Side-chain replacements in a minibinder for a Methylophaga DUF6782 protein

The target is a DUF6782 domain-containing protein from Methylophaga, possibly a single domain of it: MQEIIGTLLLMAVNFSQYDMPEQHPLIEAVNHQQLIDTLCEGKECNALAYYDDKKNTIFYDDKLTKDSMIAQGYIVHEMVHFLQYQHDAVIEEPDCKQRMLLEREAYQVQQRFLRSHHIMTYDVDMAIRLLSGVCSR

The starting design is a 72-residue minibinder: DDYDDYTAYELDLKLYGKIDDAIEKFAEENGGSKDDFVIMAFPDFDLLYVFMPEEFKEPFEEFAEKFEEENS

Predicted complex (target, then binder):
Amino acid sequence: MQEIIGTLLLMAVNFSQYDMPEQHPLIEAVNHQQLIDTLCEGKECNALAYYDDKKNTIFYDDKLTKDSMIAQGYIVHEMVHFLQYQHDAVIEEPDCKQRMLLEREAYQVQQRFLRSHHIMTYDVDMAIRLLSGVCSR
Amino acid sequence: DDYDDYTAYELDLKLYGKIDDAIEKFAEENGGSKDDFVIMAFPDFDLLYVFMPEEFKEPFEEFAEKFEEENS
Repeated sequence: MQEIIGTLLLMAVNFSQYDMPEQHPLIEAVNHQQLIDTLCEGKECNALAYYDDKKNTIFYDDKLTKDSMIAQGYIVHEMVHFLQYQHDAVIEEPDCKQRMLLEREAYQVQQRFLRSHHIMTYDVDMAIRLLSGVCSR
Repeated sequence: DDYDDYTAYELDLKLYGKIDDAIEKFAEENGGSKDDFVIMAFPDFDLLYVFMPEEFKEPFEEFAEKFEEENS
């Protein structure tokens, strides 16, 4: 992944409304247990990557390979979160709808990336559809 | 593949492991396959969704209500 991070950032920028920032994120492969400890409170879930704004680092599941466009798509998704922080799109203590809109933006860029490579986007399409309901509680 | 006739059931994220284990048996008992079902987690929202063909909606709702009671 390290050798293609510049290309993936450029793709994320090109499919987004954000300008290319001066900063680049770091990227680090971690095991699945580390991901679920951070994202799912140590309980099993299918988390594959996340962006840590405090470390300016994208952490990703070490099972993701650079040769997979689907795997690259997960990194592009997290590149959008990096861009959101670099452009002050993430306010302090965002509410549910603000968090939903930020996540929807990341899925939409991921979708455009996959479609540009002729990869089926059924799971990403479903994620976008489901996001409309996460704040209706 | 295209999910046109699919519906979703919302669960607490804490139930991910237990519901993932339970879906295979549910599907088999109701004439389906685990492959008909998709689980999607949204950790930032403490939610997961079980996404399934519409034909499983009613039996899954009955199953899930009992499942939630037993695992609350």

Every structure and every verdict on binding here comes from computation, not from experiment.

Mutant 1 is E10->D + M40->S + D44->I. In the starting binder, E10 forms a salt bridge with target R137, M40 lies against target M126, A127 and L130, and D44 hydrogen-bonds to the backbone of target R99. The combination is predicted to be very harmful. The binder can no longer be placed reliably, so its new contacts are unknown. Shortening an acid, removing a hydrophobic side chain and losing a hydrogen-bonding group could each contribute.

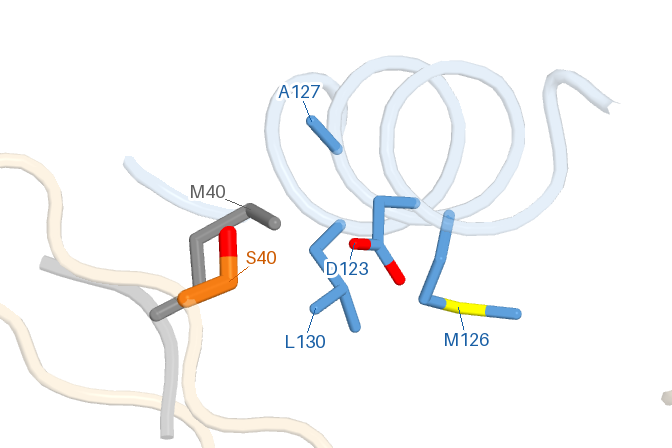
Binder M40->S near target M126, A127 and L130, with the old side chain gray, the new one orange and target residues blue. Each close-up shows one of several predicted models, with close polar atoms joined by dashes; the discussion ignores those that don't recur across predictions.

Mutant 2 is I39->L + M40->V + P43->F, again made from the start. Binder I39 has no consistent partner, M40 covers the target's helical patch around L130, and loop residue P43 touches target L39. The modelled interface improves, and this becomes the current lead. Binder F43 spreads over target L39, C40, C45 and A47, V40 retains M126 and L130, and binder L39 grazes target N46. The broader aromatic contact is a plausible cause, though the replacements are not tested separately.

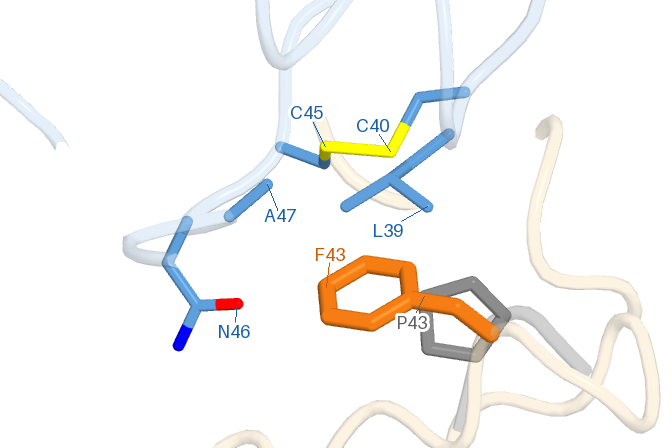
Binder P43->F among target L39, C40, C45, N46 and A47.

Mutant 3 is Y6->E + V38->M + A41->L. Binder Y6 has a backbone hydrogen bond with target R129, V38 rests on target M126, and A41 brushes target N46. By the score, it is far inferior to the current lead. M38 reaches target D123 as well as M126 and L41 meets N46, but E6 has no lasting contact, and binder Y3 loses target Y122 and D123. The added bulk may disturb the fit, although no single replacement can be blamed.

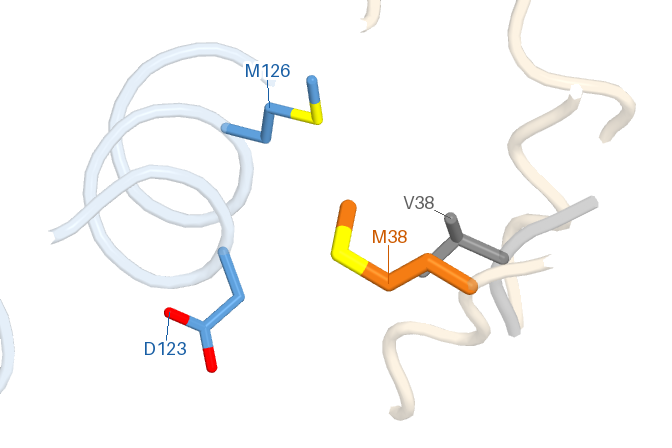
Binder V38->M beside target D123 and M126.

Mutant 4 is Y3->H + A8->L + L47->I. Binder Y3, in the N-terminal loop, engages target Y122, D123, M126 and R129, while A8 skims target L130 and L47 sits on target V134. The modelled interaction gets much weaker. L8 leans on L130 and I47 adds target R137, but H3 keeps only M126, and binder Y6 and F51 both lose R129. These scattered losses suggest that the sheet sits less well on the target helix.

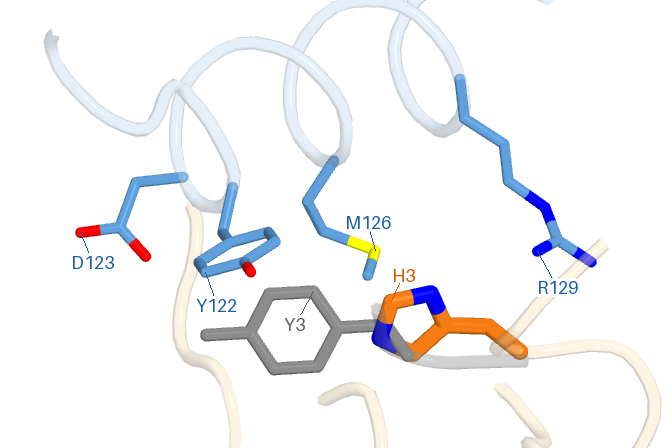
Binder Y3->H with target Y122, D123, M126 and R129.

Mutant 5 is Y49->L. Binder Y49, on the third strand, covers target L130 and V134. This lone replacement is predicted to be severely harmful, and no trustworthy binding arrangement emerges. Leucine is hydrophobic too, so the position probably needs more than that, perhaps the reach and flat face of a ring.

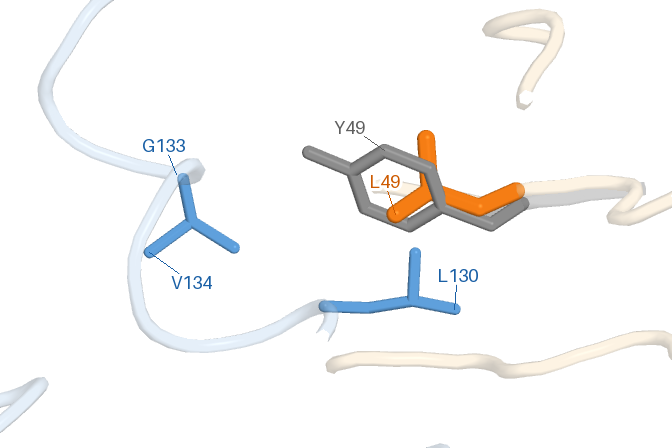
Binder Y49->L next to target L130, G133 and V134.

Mutant 6 is A41->S. Binder A41, on the second strand, is only just in contact with target N46. The change is predicted to be harmless but of no clear benefit, so it is not kept. S41 hydrogen-bonds to N46. An exposed polar bond often gains little, because both partners must give up water to form it.

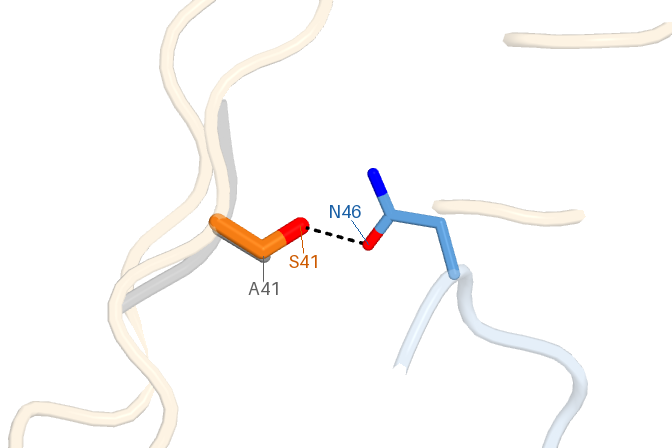
Binder A41->S beside target N46.

Mutant 7 is V38->H. Binder V38, also on the second strand, lies against target M126. The modelled interaction gets stronger, making this the current lead. H38 touches the same methionine, while binder Y3 lets go of target Y122 and D123. A ring can pair favorably with methionine sulfur, but the contacts themselves do not explain the gain.

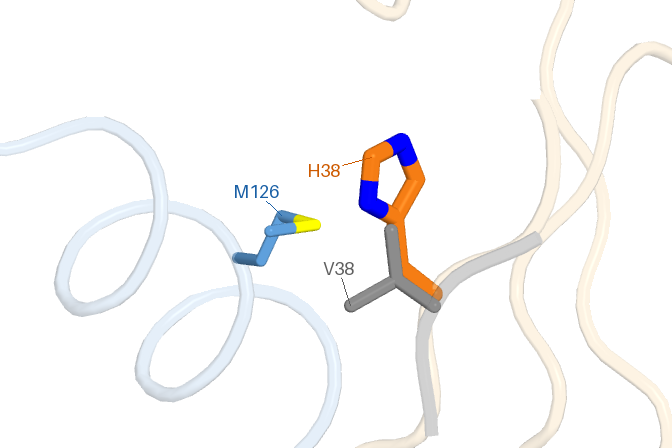
Binder V38->H against target M126.

Mutant 8 is D1->E + Y3->I + L13->K. Binder D1 grazes target R129, Y3 touches target M126 and bonds to the R129 backbone, and L13 lightly meets target L39 and C40. The modelled interface deteriorates sharply. E1 engages target Y122, and I3 keeps the old contacts and adds target D125, but K13 finds no partner. Binder Y49 loses target V134, and binder G17 loses a backbone hydrogen bond with target E44. Gains at the flexible terminus apparently cannot offset losses elsewhere.

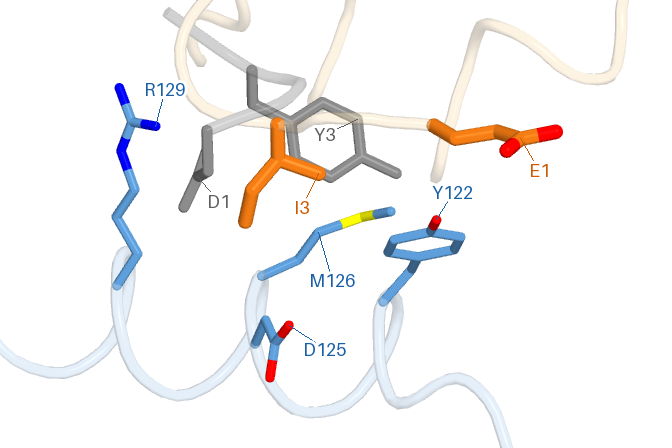
Binder Y3->I + D1->E near target Y122, D125, M126 and R129.

Mutant 9 is D2->F + V40->L + L47->M. Binder D2 is at the fringe of target Y122, V40 now sits on target A127 and L130, and L47 on target V134. The result is far inferior by the score. Yet F2 lies against Y122, L40 adds target M126, and M47 adds target R137. The contacts leave the drop unexplained, and show that touching more of the target need not mean a better fit.

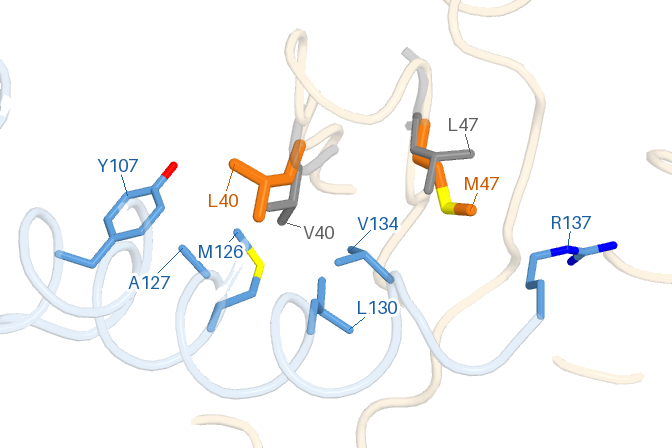
Binder V40->L + L47->M with target M126, A127, L130, V134 and R137.

Mutant 10 is L47->H. Binder L47 makes a nonpolar contact with target V134 from the third strand. The replacement is predicted to be harmful. The binder shifts, with H47 leaving V134 to hydrogen-bond to target R99. Binder E10 also pairs with R99, while Y3 loses target M126 and R129, and Y16 loses target N46. A polar ring probably suits the valine surface less well than leucine does.

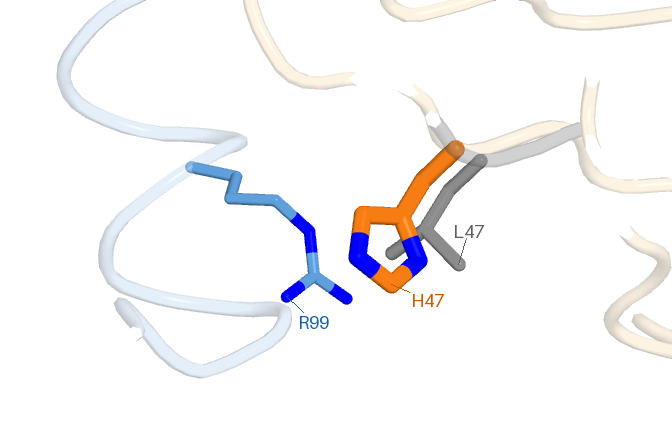
Binder L47->H near target R99, with the old binder laid onto the new pose.

Mutant 11 is K14->I + F42->L + L47->H. Binder K14 brushes target K43, F42 nestles among target Y107, A127, L130, L131 and V134, and L47 rests on V134. The modelled interaction becomes far weaker. L42 holds only L130 and L131, I14 loses touch with the target, and H47 stays on V134 and bonds to its backbone. Binder F43 also loses target L39. A less filled hydrophobic site probably compounds the cost of H47, already unfavorable alone.

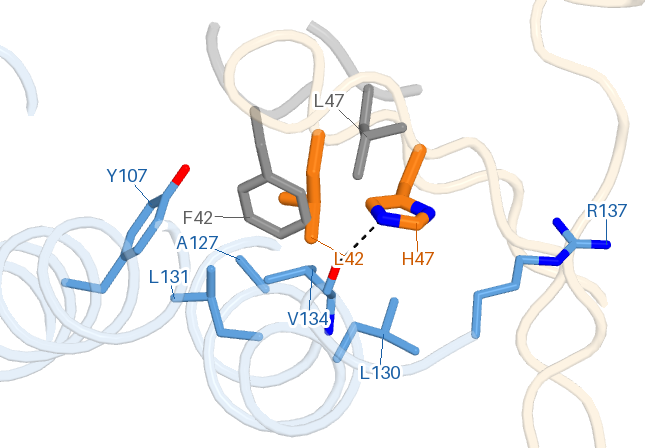
Binder F42->L + L47->H with target Y107, A127, L130, L131, V134 and R137.

Mutant 12 is K14->D + F43->L + F51->E. Binder K14 is in marginal contact with target K43, F43 covers target L39, C40, C45 and A47, and F51 spans target M126, R129 and L130. A large deterioration of the modelled interface follows. D14 forms a salt bridge with K43 and L43 keeps the same neighbors, but E51 retains only M126. Placing a charge on a largely nonpolar patch is a likely cost, and the smaller side chain at 43 may be another.

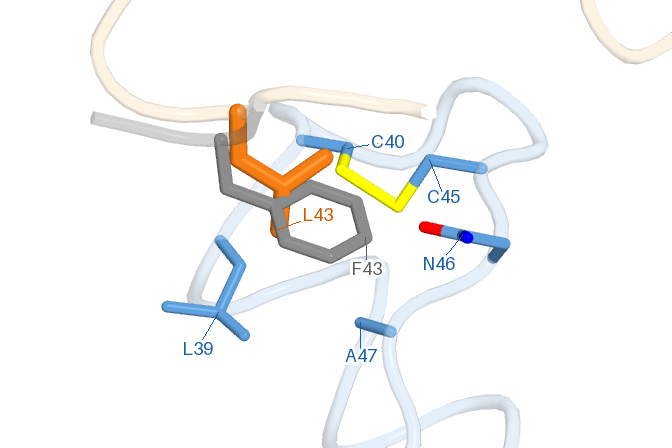
Binder F43->L among target L39, C40, C45, N46 and A47.

Mutant 13 is D20->K + A41->S + D46->G. Binder D20, on the first helix, and D46, on the third strand, have no regular partners, while A41 skims target N46 and Y107. This design is superior by the score and takes over as the current lead. K20 forms a salt bridge with target E44, S41 bonds to N46, and G46 makes no steady contact. Binder Y16 gains E44 and F43 gains N46, though G17 loses its bond to E44. Since S41 alone was neutral earlier, a better charge match with the target's acidic loop is a reasonable guess.

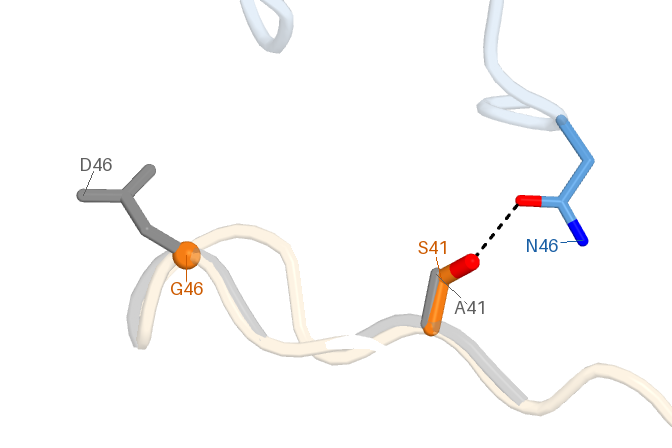
Binder A41->S + D46->G, with target N46.

Mutant 14 is E10->K + L47->H + F51->L. Binder E10 pairs with target R137, L47 touches target V134, and F51 lies across target M126, R129 and L130. The modelled interaction gets weaker. K10 and H47 bond to the target backbone at S136 and V134 respectively, but the salt bridge is gone and L51 misses R129. The new bonds seem not to repay those losses, though H47 could account for the decline by itself.

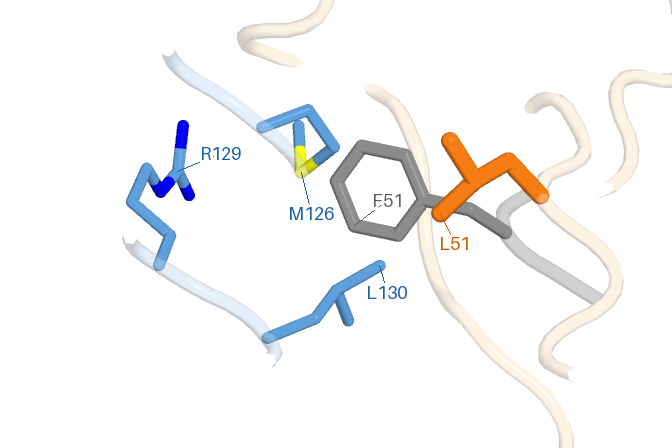
Binder F51->L beside target M126, R129 and L130.

Mutant 15 is F42->V. From the second strand, binder F42 contacts target Y107, A127, L130, L131 and V134. The change is predicted to be very harmful. V42 barely reaches L131, and small gains by binder Y6 and E10 do not compensate. Valine is probably too short to fill the site, which agrees with the shrunken contact of leucine in mutant 11.

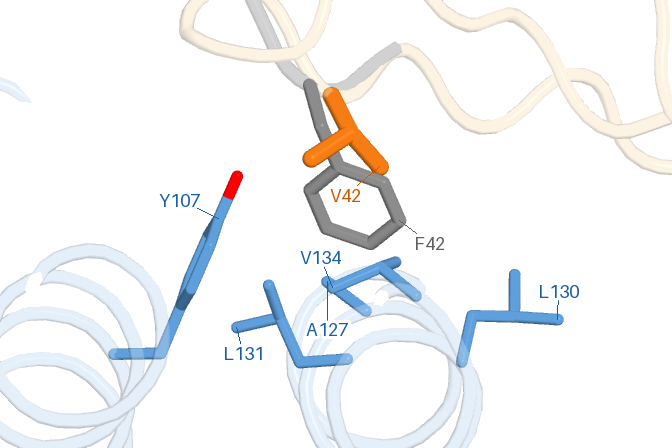
Binder F42->V facing target Y107, A127, L130, L131 and V134.

Mutant 16 is Y3->H. Binder Y3 rests on target M126 and has a backbone hydrogen bond with target R129. The modelled interface is essentially unchanged, and the current lead stays. H3 keeps the bond but gives up M126, so that contact seems dispensable here. This hints that the other replacements drove the decline in mutant 4, although its background differed.

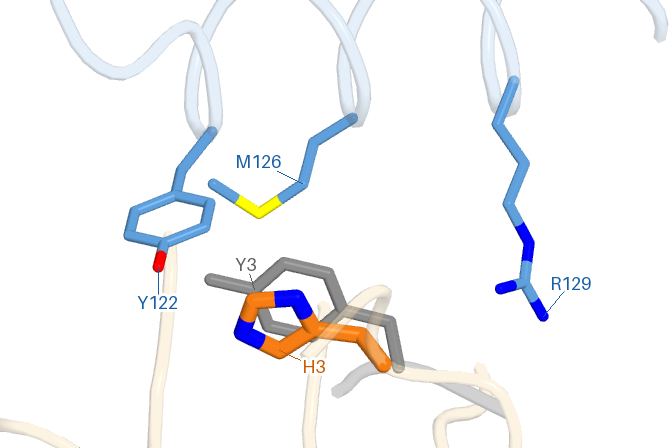
Binder Y3->H near target Y122, M126 and R129.

Mutant 17 is Y16->W. Binder Y16, on the first helix, lies along target loop residues E44, C45 and N46. The two designs are about level by the score, so tyrosine remains. W16 touches the same residues, suggesting that either ring covers this surface adequately.

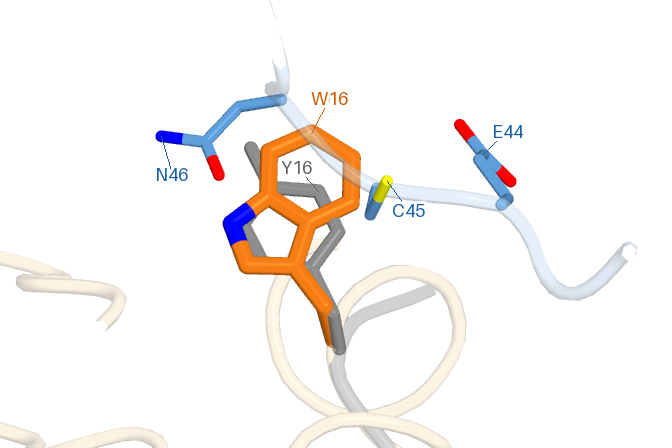
Binder Y16->W along target E44, C45 and N46.

Mutant 18 is K20->Q + F42->M + Y49->S. Binder K20 pairs with target E44, F42 fills the site between target Y107 and V134, and Y49 covers target L130 and V134. The modelled interaction weakens greatly. Q20 only grazes E44, M42 loses Y107 and V134, and S49 keeps just L130. The shares of the loss are unknown, but removing either ring alone was already very costly in the predictions.

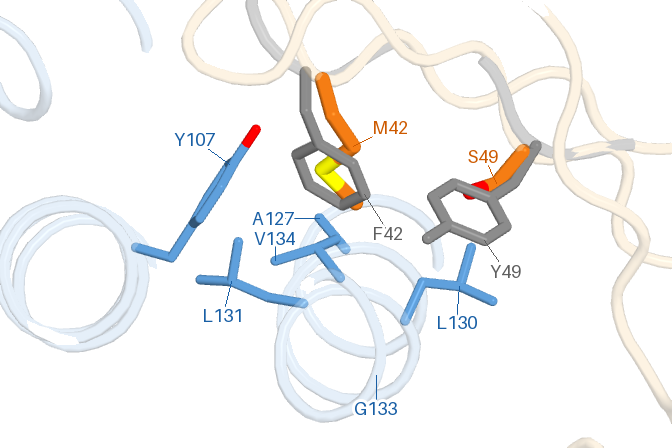
Binder F42->M + Y49->S with target Y107, A127, L130, L131, G133 and V134.

The best design is mutant 13, which carries V38->H + I39->L + M40->V + P43->F + D20->K + A41->S + D46->G. It is far superior to the start by the score, and its interface is modelled with confidence. Its sequence is: DDYDDYTAYELDLKLYGKIKDAIEKFAEENGGSKDDFHLVSFFDFGLLYVFMPEEFKEPFEEFAEKFEEENS

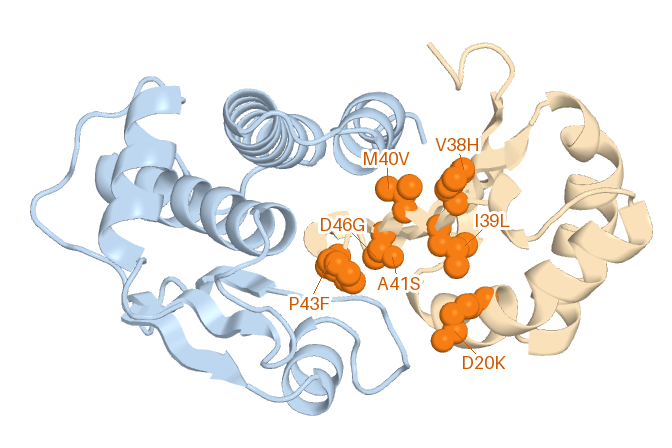
The final complex, with the target pale blue, the binder pale orange and side chains that differ from the start as orange spheres.

For this target, the predictions favor large aromatic side chains on the hydrophobic surface around target L130. The clearest cases are binder F42, reaching target Y107, A127, L131 and V134, and Y49, over L130 and V134. Histidine is preferred to valine at binder position 38, against target M126, and leucine to histidine at 47, against V134. Binder V40 and F51 complete this patch, and F45 contacts target C96, R99 and M100, but none of these is tested alone.

Around the target's loop, the favored design places binder F43 on target L39, C40 and C45, with tyrosine or tryptophan at binder position 16. Its edges pair opposite charges: binder K20 with target E44, K14 with target E41, and E10 with target R137. Binder position 3 tolerates tyrosine or histidine, and 41 alanine or serine. The predictions argue against shrinking the central aromatics, putting polar groups on the V134 surface, or counting on extra peripheral contacts to make up for a poorer core.